# Fitting a helical minibinder around a loop tryptophan

A tryptophan, with its broad, largely nonpolar ring, is the landmark of this site on a LURP-one-related family protein from a Methanomassiliicoccales archaeon. The binder is a 76-residue miniprotein of three helices. Nothing here is assayed: every structure and every effect on binding is a model's prediction.

Target sequence: MSGELGCIDVPSLRWEQPKWTQRLHRLVCGETVYATMEWPQAFRSTAVSNSREGRYTFKRGGFLHPFITVRRQEFEMEIAKLSLDWKGSGELLFTNAQRFTFARDGLVRFDYQVTDHRGALLFSLKKEMSAIKHSGEVHITPAGLDHRDIALLVTIAWYLAVMVTEDAAAASSASVASG

Starting binder: GDEELRKLAVDFAKSMTHLRRLIFFFASQLDDDDEELIKFLDKLFDLMKEVAKEAEEVVGDNEEILKAMDEVYENS

Predicted starting complex, target first:
Amino acid sequence: MSGELGCIDVPSLRWEQPKWTQRLHRLVCGETVYATMEWPQAFRSTAVSNSREGRYTFKRGGFLHPFITVRRQEFEMEIAKLSLDWKGSGELLFTNAQRFTFARDGLVRFDYQVTDHRGALLFSLKKEMSAIKHSGEVHITPAGLDHRDIALLVTIAWYLAVMVTEDAAAASSASVASG
Amino acid sequence: GDEELRKLAVDFAKSMTHLRRLIFFFASQLDDDDEELIKFLDKLFDLMKEVAKEAEEVVGDNEEILKAMDEVYENS
């Protein structure tokens, strides 16, 4: 359905995966879709996000120094890089020197808090633990609602939480037949 | 020679990637009040980081081997 995407102007949104057989996720509130994320290749980490702020490509890399790159899809020019520790937390740095902290809330859950360089909370993400049908709740603060890059930041946090969730699930896949 | 080091480095990256995923899985199965186990897994991440640093020092400036290690993680 439609490429009609809302501008994020509400404080509570939900990530959902409508069909478990499709790697297509939507950020929604009621009937409004604010962003989407999809993986063009089923066995690769590269994802494409779409929102009113544009289309971006996310890809993870690095072994000793894990990271997620953020590129504008049209130009494939890197505009930001999230540098990660091995526990799944990190710092996002834009090429224009803006920075944000993506902090994982403990090791048990896949929850994140995202703060700006002054420590102001922009939003939190509470991800459900399932890697079969991904879902999560996003709670955006007034500071987050005023931020021009809020949709991009929320999609980056979602990509990170999904990747960590799928890494955990991959470790258990020896008991599940897959093709 | 350099080919043996490359193979060892790639095998190490594969093993560490799998171990990191196992730790994520085990942590996700715990309760928030399993404090001793959570603390143990946190320490295990710290130890893995130190072992990875030692591996980086052994590989040194060999950019071809470092790239091969990165590709294991990027492709997994």

The target's Trp86 sits in a loop beside Lys87. Another loop presents Phe63 and Leu64, a third runs from Leu107 to Phe110, and a helix contributes Asp167, Ala168, Ala171 and Ser172. Each trial makes substitutions in the binder and is compared with the parent sequence, the best design up to that point.

## The Phe63 and Trp86 loops

The first trial combines A13G and D70M. The binder's Ala13, in helix 1, rests against the target's Phe63, while Asp70, in helix 3, touches Gly62 and hydrogen-bonds to the Phe63 backbone. With this pair, the predicted affinity falls, and the complex cannot be modelled reliably. Glycine tends to weaken a helix and methionine cannot replace aspartate's hydrogen bonding, so either could be responsible.

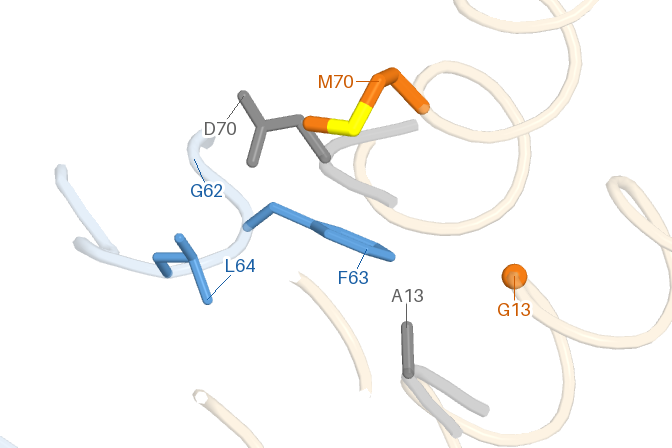
D70M and A13G beside the target's Gly62, Phe63 and Leu64, with old side chains gray, new ones orange and target residues blue. These views use one predicted model apiece and draw its polar contacts as dashes; some don't hold up in repeat predictions, and the text doesn't count them.

Next, A52V in helix 2 accompanies D70N. The binder's Ala52 lies against the target's Trp86, and Asp70 engages Gly62 and Phe63. Computationally, this variant compares unfavorably with the parent sequence. Its position on the target is uncertain. Branched valine may crowd the tryptophan, or neutral asparagine may be a poorer partner for the loop backbone.

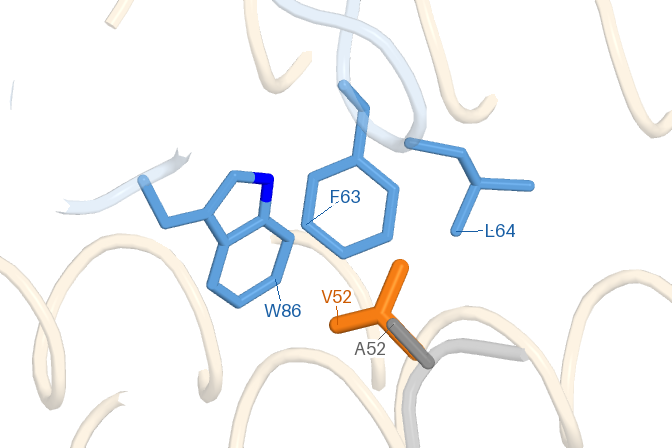
A52V, overlaid on the parent's pose, with the target's Phe63, Leu64 and Trp86.

A52E changes the same Trp86-facing alanine on its own. The predicted outcome is a loss of binding, with no dependable arrangement of the two proteins. Glutamate adds bulk and charge beside a nonpolar ring, and this trial and the previous one are both consistent with a space suited to a small side chain.

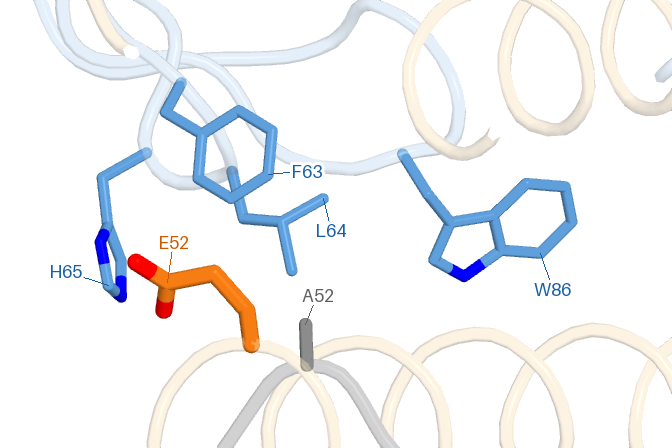
A52E among the target's Phe63, Leu64, His65 and Trp86.

## Around Val108, Arg60 and Lys87

L30K alters a binder loop residue that only grazes the target's Val108. The model suggests that it renders the binder less potent, and leaves the binding mode unresolved. So slight a contact does not explain the result, although the leucine may support the binder's own fold.

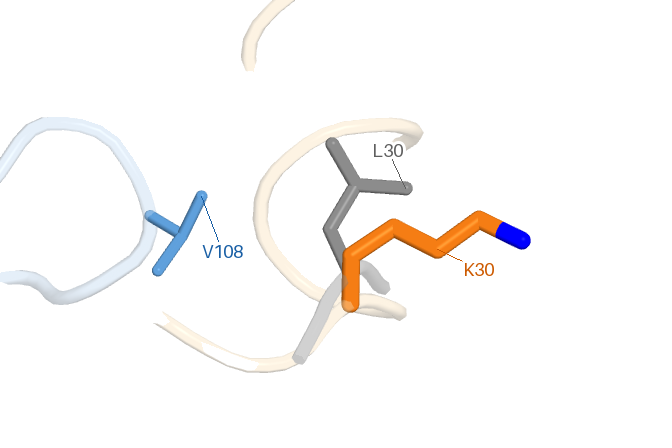
L30K near the target's Val108.

F24V and Y73F are tried together. The binder's Phe24, in helix 1, meets the target's Lys87, Arg104, Val164 and Ala168, while Tyr73, in helix 3, covers Arg60, Gly61, Gly62 and Pro66. The computed outcome for engagement of the target is a loss, and no reliable complex emerges. Valine is short and poorly suited to helices, which could matter, but its effect cannot be separated from removal of the tyrosine hydroxyl.

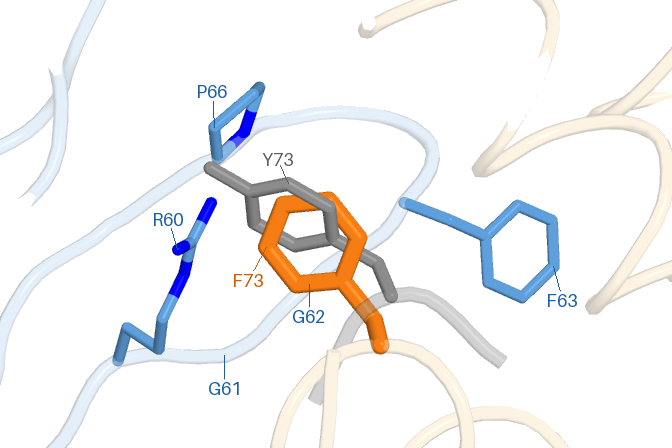
Y73F beside the target's Arg60, Gly61, Gly62, Phe63 and Pro66.

F45D replaces a helix 2 ring that contacts the target's Trp86, Lys87 and Leu107. Once it is introduced, the binder is predicted to bind more loosely, and its placement becomes doubtful. Although aspartate could in principle pair with Lys87, this position probably needs a nonpolar side chain to cover the tryptophan, the leucine and the lysine's hydrocarbon stem.

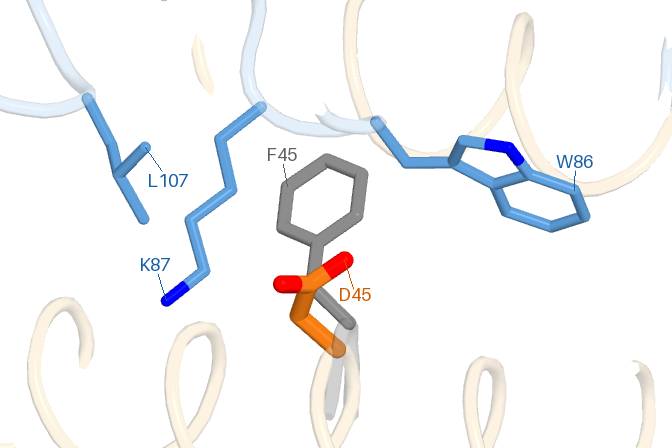
F45D, overlaid on the parent's pose, with the target's Trp86, Lys87 and Leu107.

F45L changes the same ring, together with K49Q, which replaces a helix 2 lysine that has no lasting target contact. With these substitutions, the predicted affinity rises, and the variant becomes the parent sequence. Leu45 keeps the contacts with Lys87 and Leu107, Gln49 now lies against Trp86, and the binder's Asp42 settles against Lys87. Leucine preserves nonpolar character, and glutamine removes a positive charge near the target's lysine. Either or both may account for the gain.

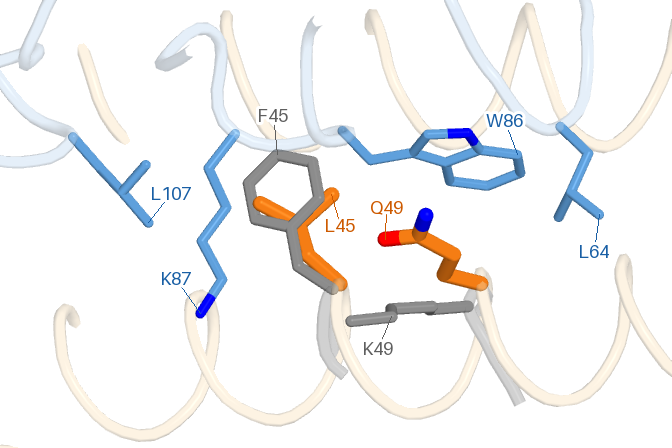
F45L and K49Q with the target's Leu64, Trp86, Lys87 and Leu107.

## The two sides of Trp86

R20E reverses a charge in helix 1. The binder's Arg20 leans on the target's Trp86, hydrogen-bonds to its backbone and forms a salt bridge with Asp167. Computationally, the variant compares very unfavorably with the parent sequence and has no well-defined binding mode. Glutamate cannot donate that hydrogen bond and would repel Asp167, which plausibly explains the size of the loss.

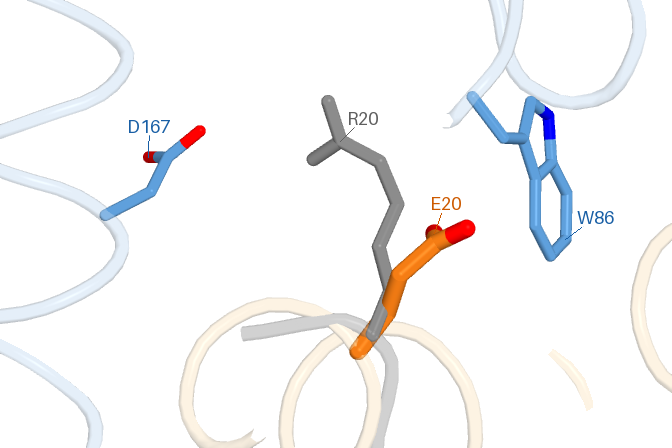
R20E, overlaid on the parent's pose, with the target's Trp86 and Asp167.

M48L exchanges another neighbor of Trp86, this one in helix 2. The predicted outcome is no real change in binding, and the parent sequence stays. Leucine only brushes the ring, so close contact from this position appears dispensable.

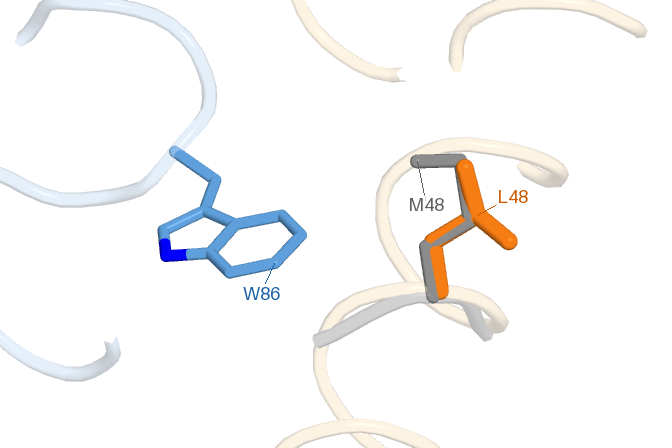
M48L next to the target's Trp86.

## The target helix and the Arg60 to Pro66 stretch

F25I is paired with M69Q. The binder's Phe25, in helix 1, lies over Ala168 and Ser172 of the target helix, and Met69, in helix 3, contacts Phe63. According to the model, the pair renders the binder far less potent, with no trustworthy placement. Isoleucine lacks the flat ring that covers those small residues, and glutamine brings a polar group to Phe63. Both are plausible costs.

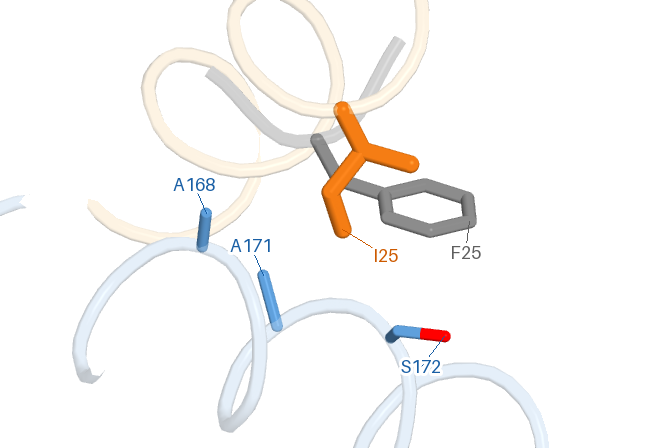
F25I facing the target's Ala168, Ala171 and Ser172.

Y73A removes the binder's ring from Arg60, Gly61, Gly62 and Pro66. The computed outcome for engagement is an improvement, and this variant is the new parent sequence. Ala73 touches only Gly61, and the salt bridge between the binder's Arg20 and Asp167 drops out. Lost contacts do not explain a gain, but alanine favors helices and may let helix 3 sit more comfortably against this glycine-rich stretch.

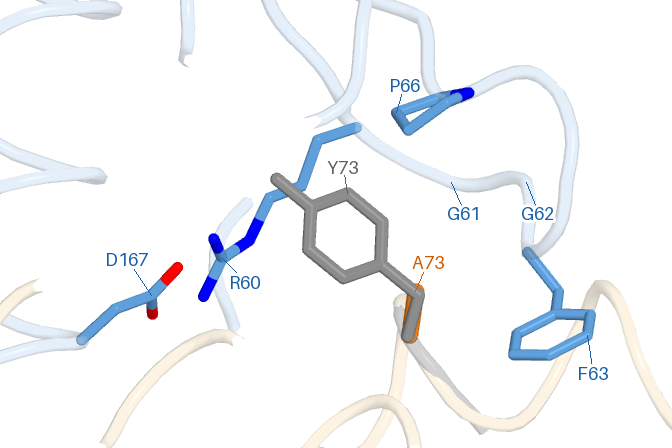
Y73A with the target's Arg60, Gly61, Gly62, Phe63, Pro66 and Asp167.

F25Y adds a hydroxyl to the ring over the target's Ala168 and Ser172. With it in place, the binder is predicted to bind about as before, so the parent sequence is retained. Tyrosine keeps the same contacts, suggesting that the ring does the work and the hydroxyl is merely tolerated.

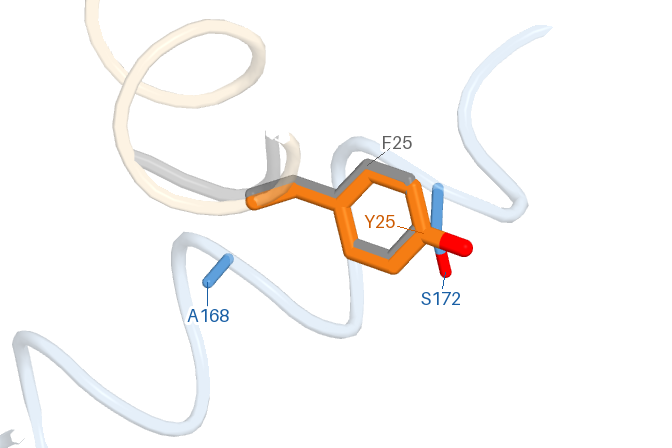
F25Y over the target's Ala168 and Ser172.

A13K and E56I change the binder's alanine against Phe63 and a helix 2 glutamate against Leu64. With both, the predicted affinity falls sharply, and the docked arrangement is uncertain. A long, charged lysine probably fits badly where a methyl group meets Phe63, though isoleucine at position 56 may contribute.

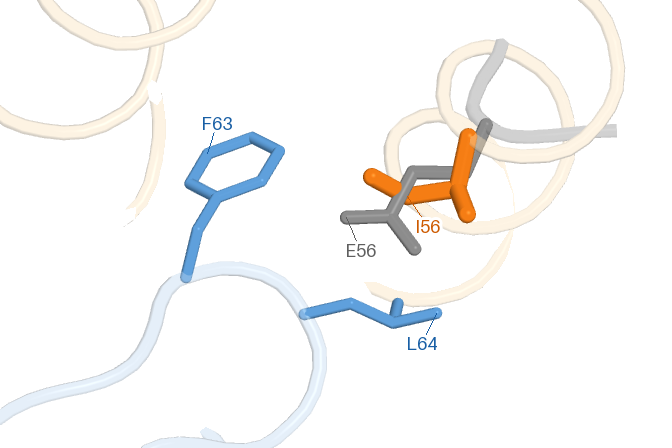
E56I near the target's Phe63 and Leu64.

## The nonpolar center and its rim

M16W comes with L45Q. The binder's Met16, in helix 1, spans the target's Phe63 and Trp86, while Leu45 meets Lys87 and Leu107. Computationally, this binder compares much less favorably than the parent sequence, and no reliable complex is obtained. Tryptophan may be too large between the target's rings, and glutamine, like aspartate earlier, makes position 45 polar.

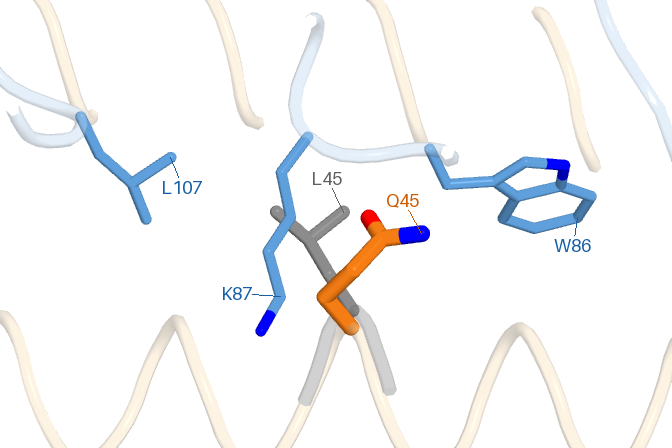
L45Q, overlaid on the parent's pose, with the target's Trp86, Lys87 and Leu107.

F25A trims the ring over Ala168 and Ser172, while E74M replaces a helix 3 glutamate that skims the target's Ser45, Lys59, Arg60 and Gly61. The predicted outcome is a loss of binding. Ala25 reaches only Ala168, and Met74 faintly touches Arg60 and Gly61. Reduced coverage of the target helix may be the cause, as may the loss of a negative charge near basic residues.

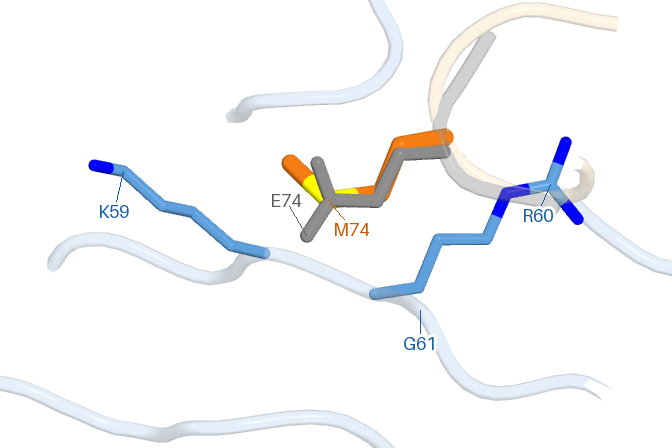
E74M beside the target's Lys59, Arg60 and Gly61.

F25T changes that ring again, this time with D32Y, at a binder loop aspartate in marginal contact with Val108 and Arg109. The pair is predicted to render the binder much less potent, and its binding mode is unclear. Every nonaromatic replacement of Phe25 accompanies a loss, which suggests a preference for a ring, although each comes with a second substitution.

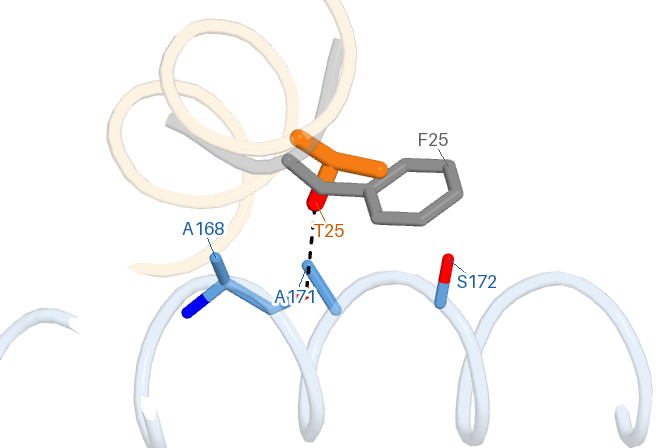
F25T facing the target's Ala168, Ala171 and Ser172.

K53Y replaces a helix 2 lysine lying against the target's Leu64, and N75Y replaces a helix 3 asparagine at the fringe of Arg44. The computed outcome for engagement is essentially no change, and the parent sequence stands. Tyr53 reaches His65 as well as Leu64, Tyr75 remains marginal, and the binder's Arg20 comes near the like-charged Arg60. Extra aromatic surface at this rim seems to offer little.

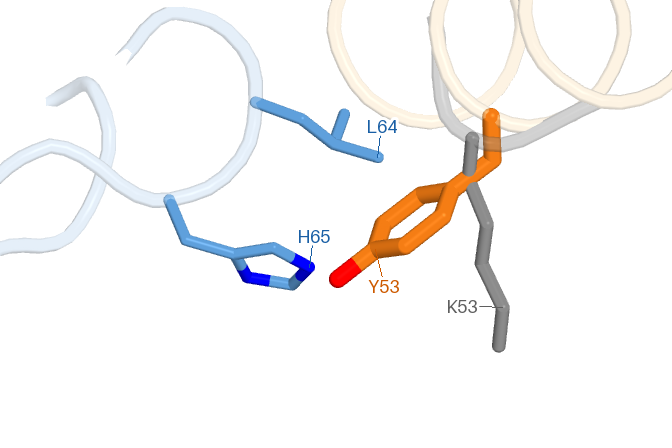
K53Y with the target's Leu64 and His65.

F24L is combined with A55M. In the parent sequence, Phe24 contacts the target's Lys87 and Val164, while Ala55, in helix 2, has no persistent target partner. With both in place, the binder is predicted to bind more tightly, and the substitutions are kept. Leu24 rests on Ala168, and Met55 still makes no steady target contact. The binder's Arg20 regains its Trp86 backbone hydrogen bond and Asp167 salt bridge, despite lying close to Arg60. Meanwhile, Asp70 loses a backbone hydrogen bond to Gly62, and Ala73 leaves Gly61. Leucine, longer and more helix-friendly than the valine tried earlier, may let helix 1 settle better, but Met55 could also act through the binder's fold.

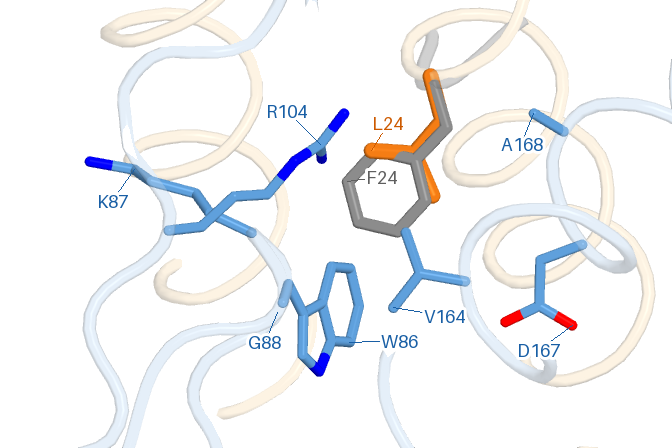
F24L amid the target's Trp86, Lys87, Gly88, Arg104, Val164, Asp167 and Ala168.

## The assembled interface

The best design overall carries F24L, F45L, K49Q, A55M and Y73A. Its predicted binding is far better than that of the starting binder, and its interface is modelled with confidence. In this complex, the binder's Gln49 also hydrogen-bonds to the Leu64 backbone, and Ala73 touches Phe63.

Final binder: GDEELRKLAVDFAKSMTHLRRLILFFASQLDDDDEELIKFLDKLLDLMQEVAKEMEEVVGDNEEILKAMDEVAENS

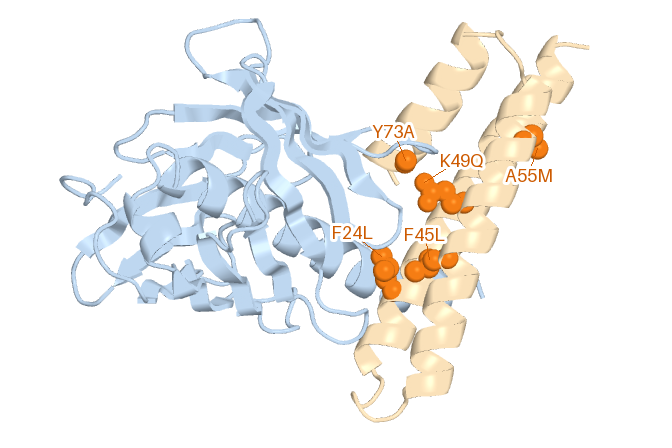
The final complex, with the target pale blue, the binder pale orange and side chains that differ from the start shown as orange spheres.

## What the site asks of a binder

The predictions favor a close, mostly nonpolar fit around the target's Phe63 and Trp86, supplied by the binder's Phe12, Met16 and Met69 and by small alanines at positions 13 and 52. They favor arginine at position 20, within reach of the Trp86 backbone and Asp167, and retention of Asp70 at the Phe63 backbone. Position 45 suits a nonpolar residue, with leucine and a neighboring Gln49 preferred as a pair, while Asp42 and Asp46 complement the target's Lys87. Against the target helix, the predictions favor phenylalanine or tyrosine at position 25 and leucine at 24, the latter tested only alongside Met55. Alanine is preferred to tyrosine at 73, and positions 48, 53 and 75 appear tolerant.

The clearest things to avoid, each tested alone, are negative charge at binder positions 20, 45 and 52 and lysine in place of Leu30. Paired trials also caution against crowding the target's two aromatic rings or removing the binder's ring at position 25.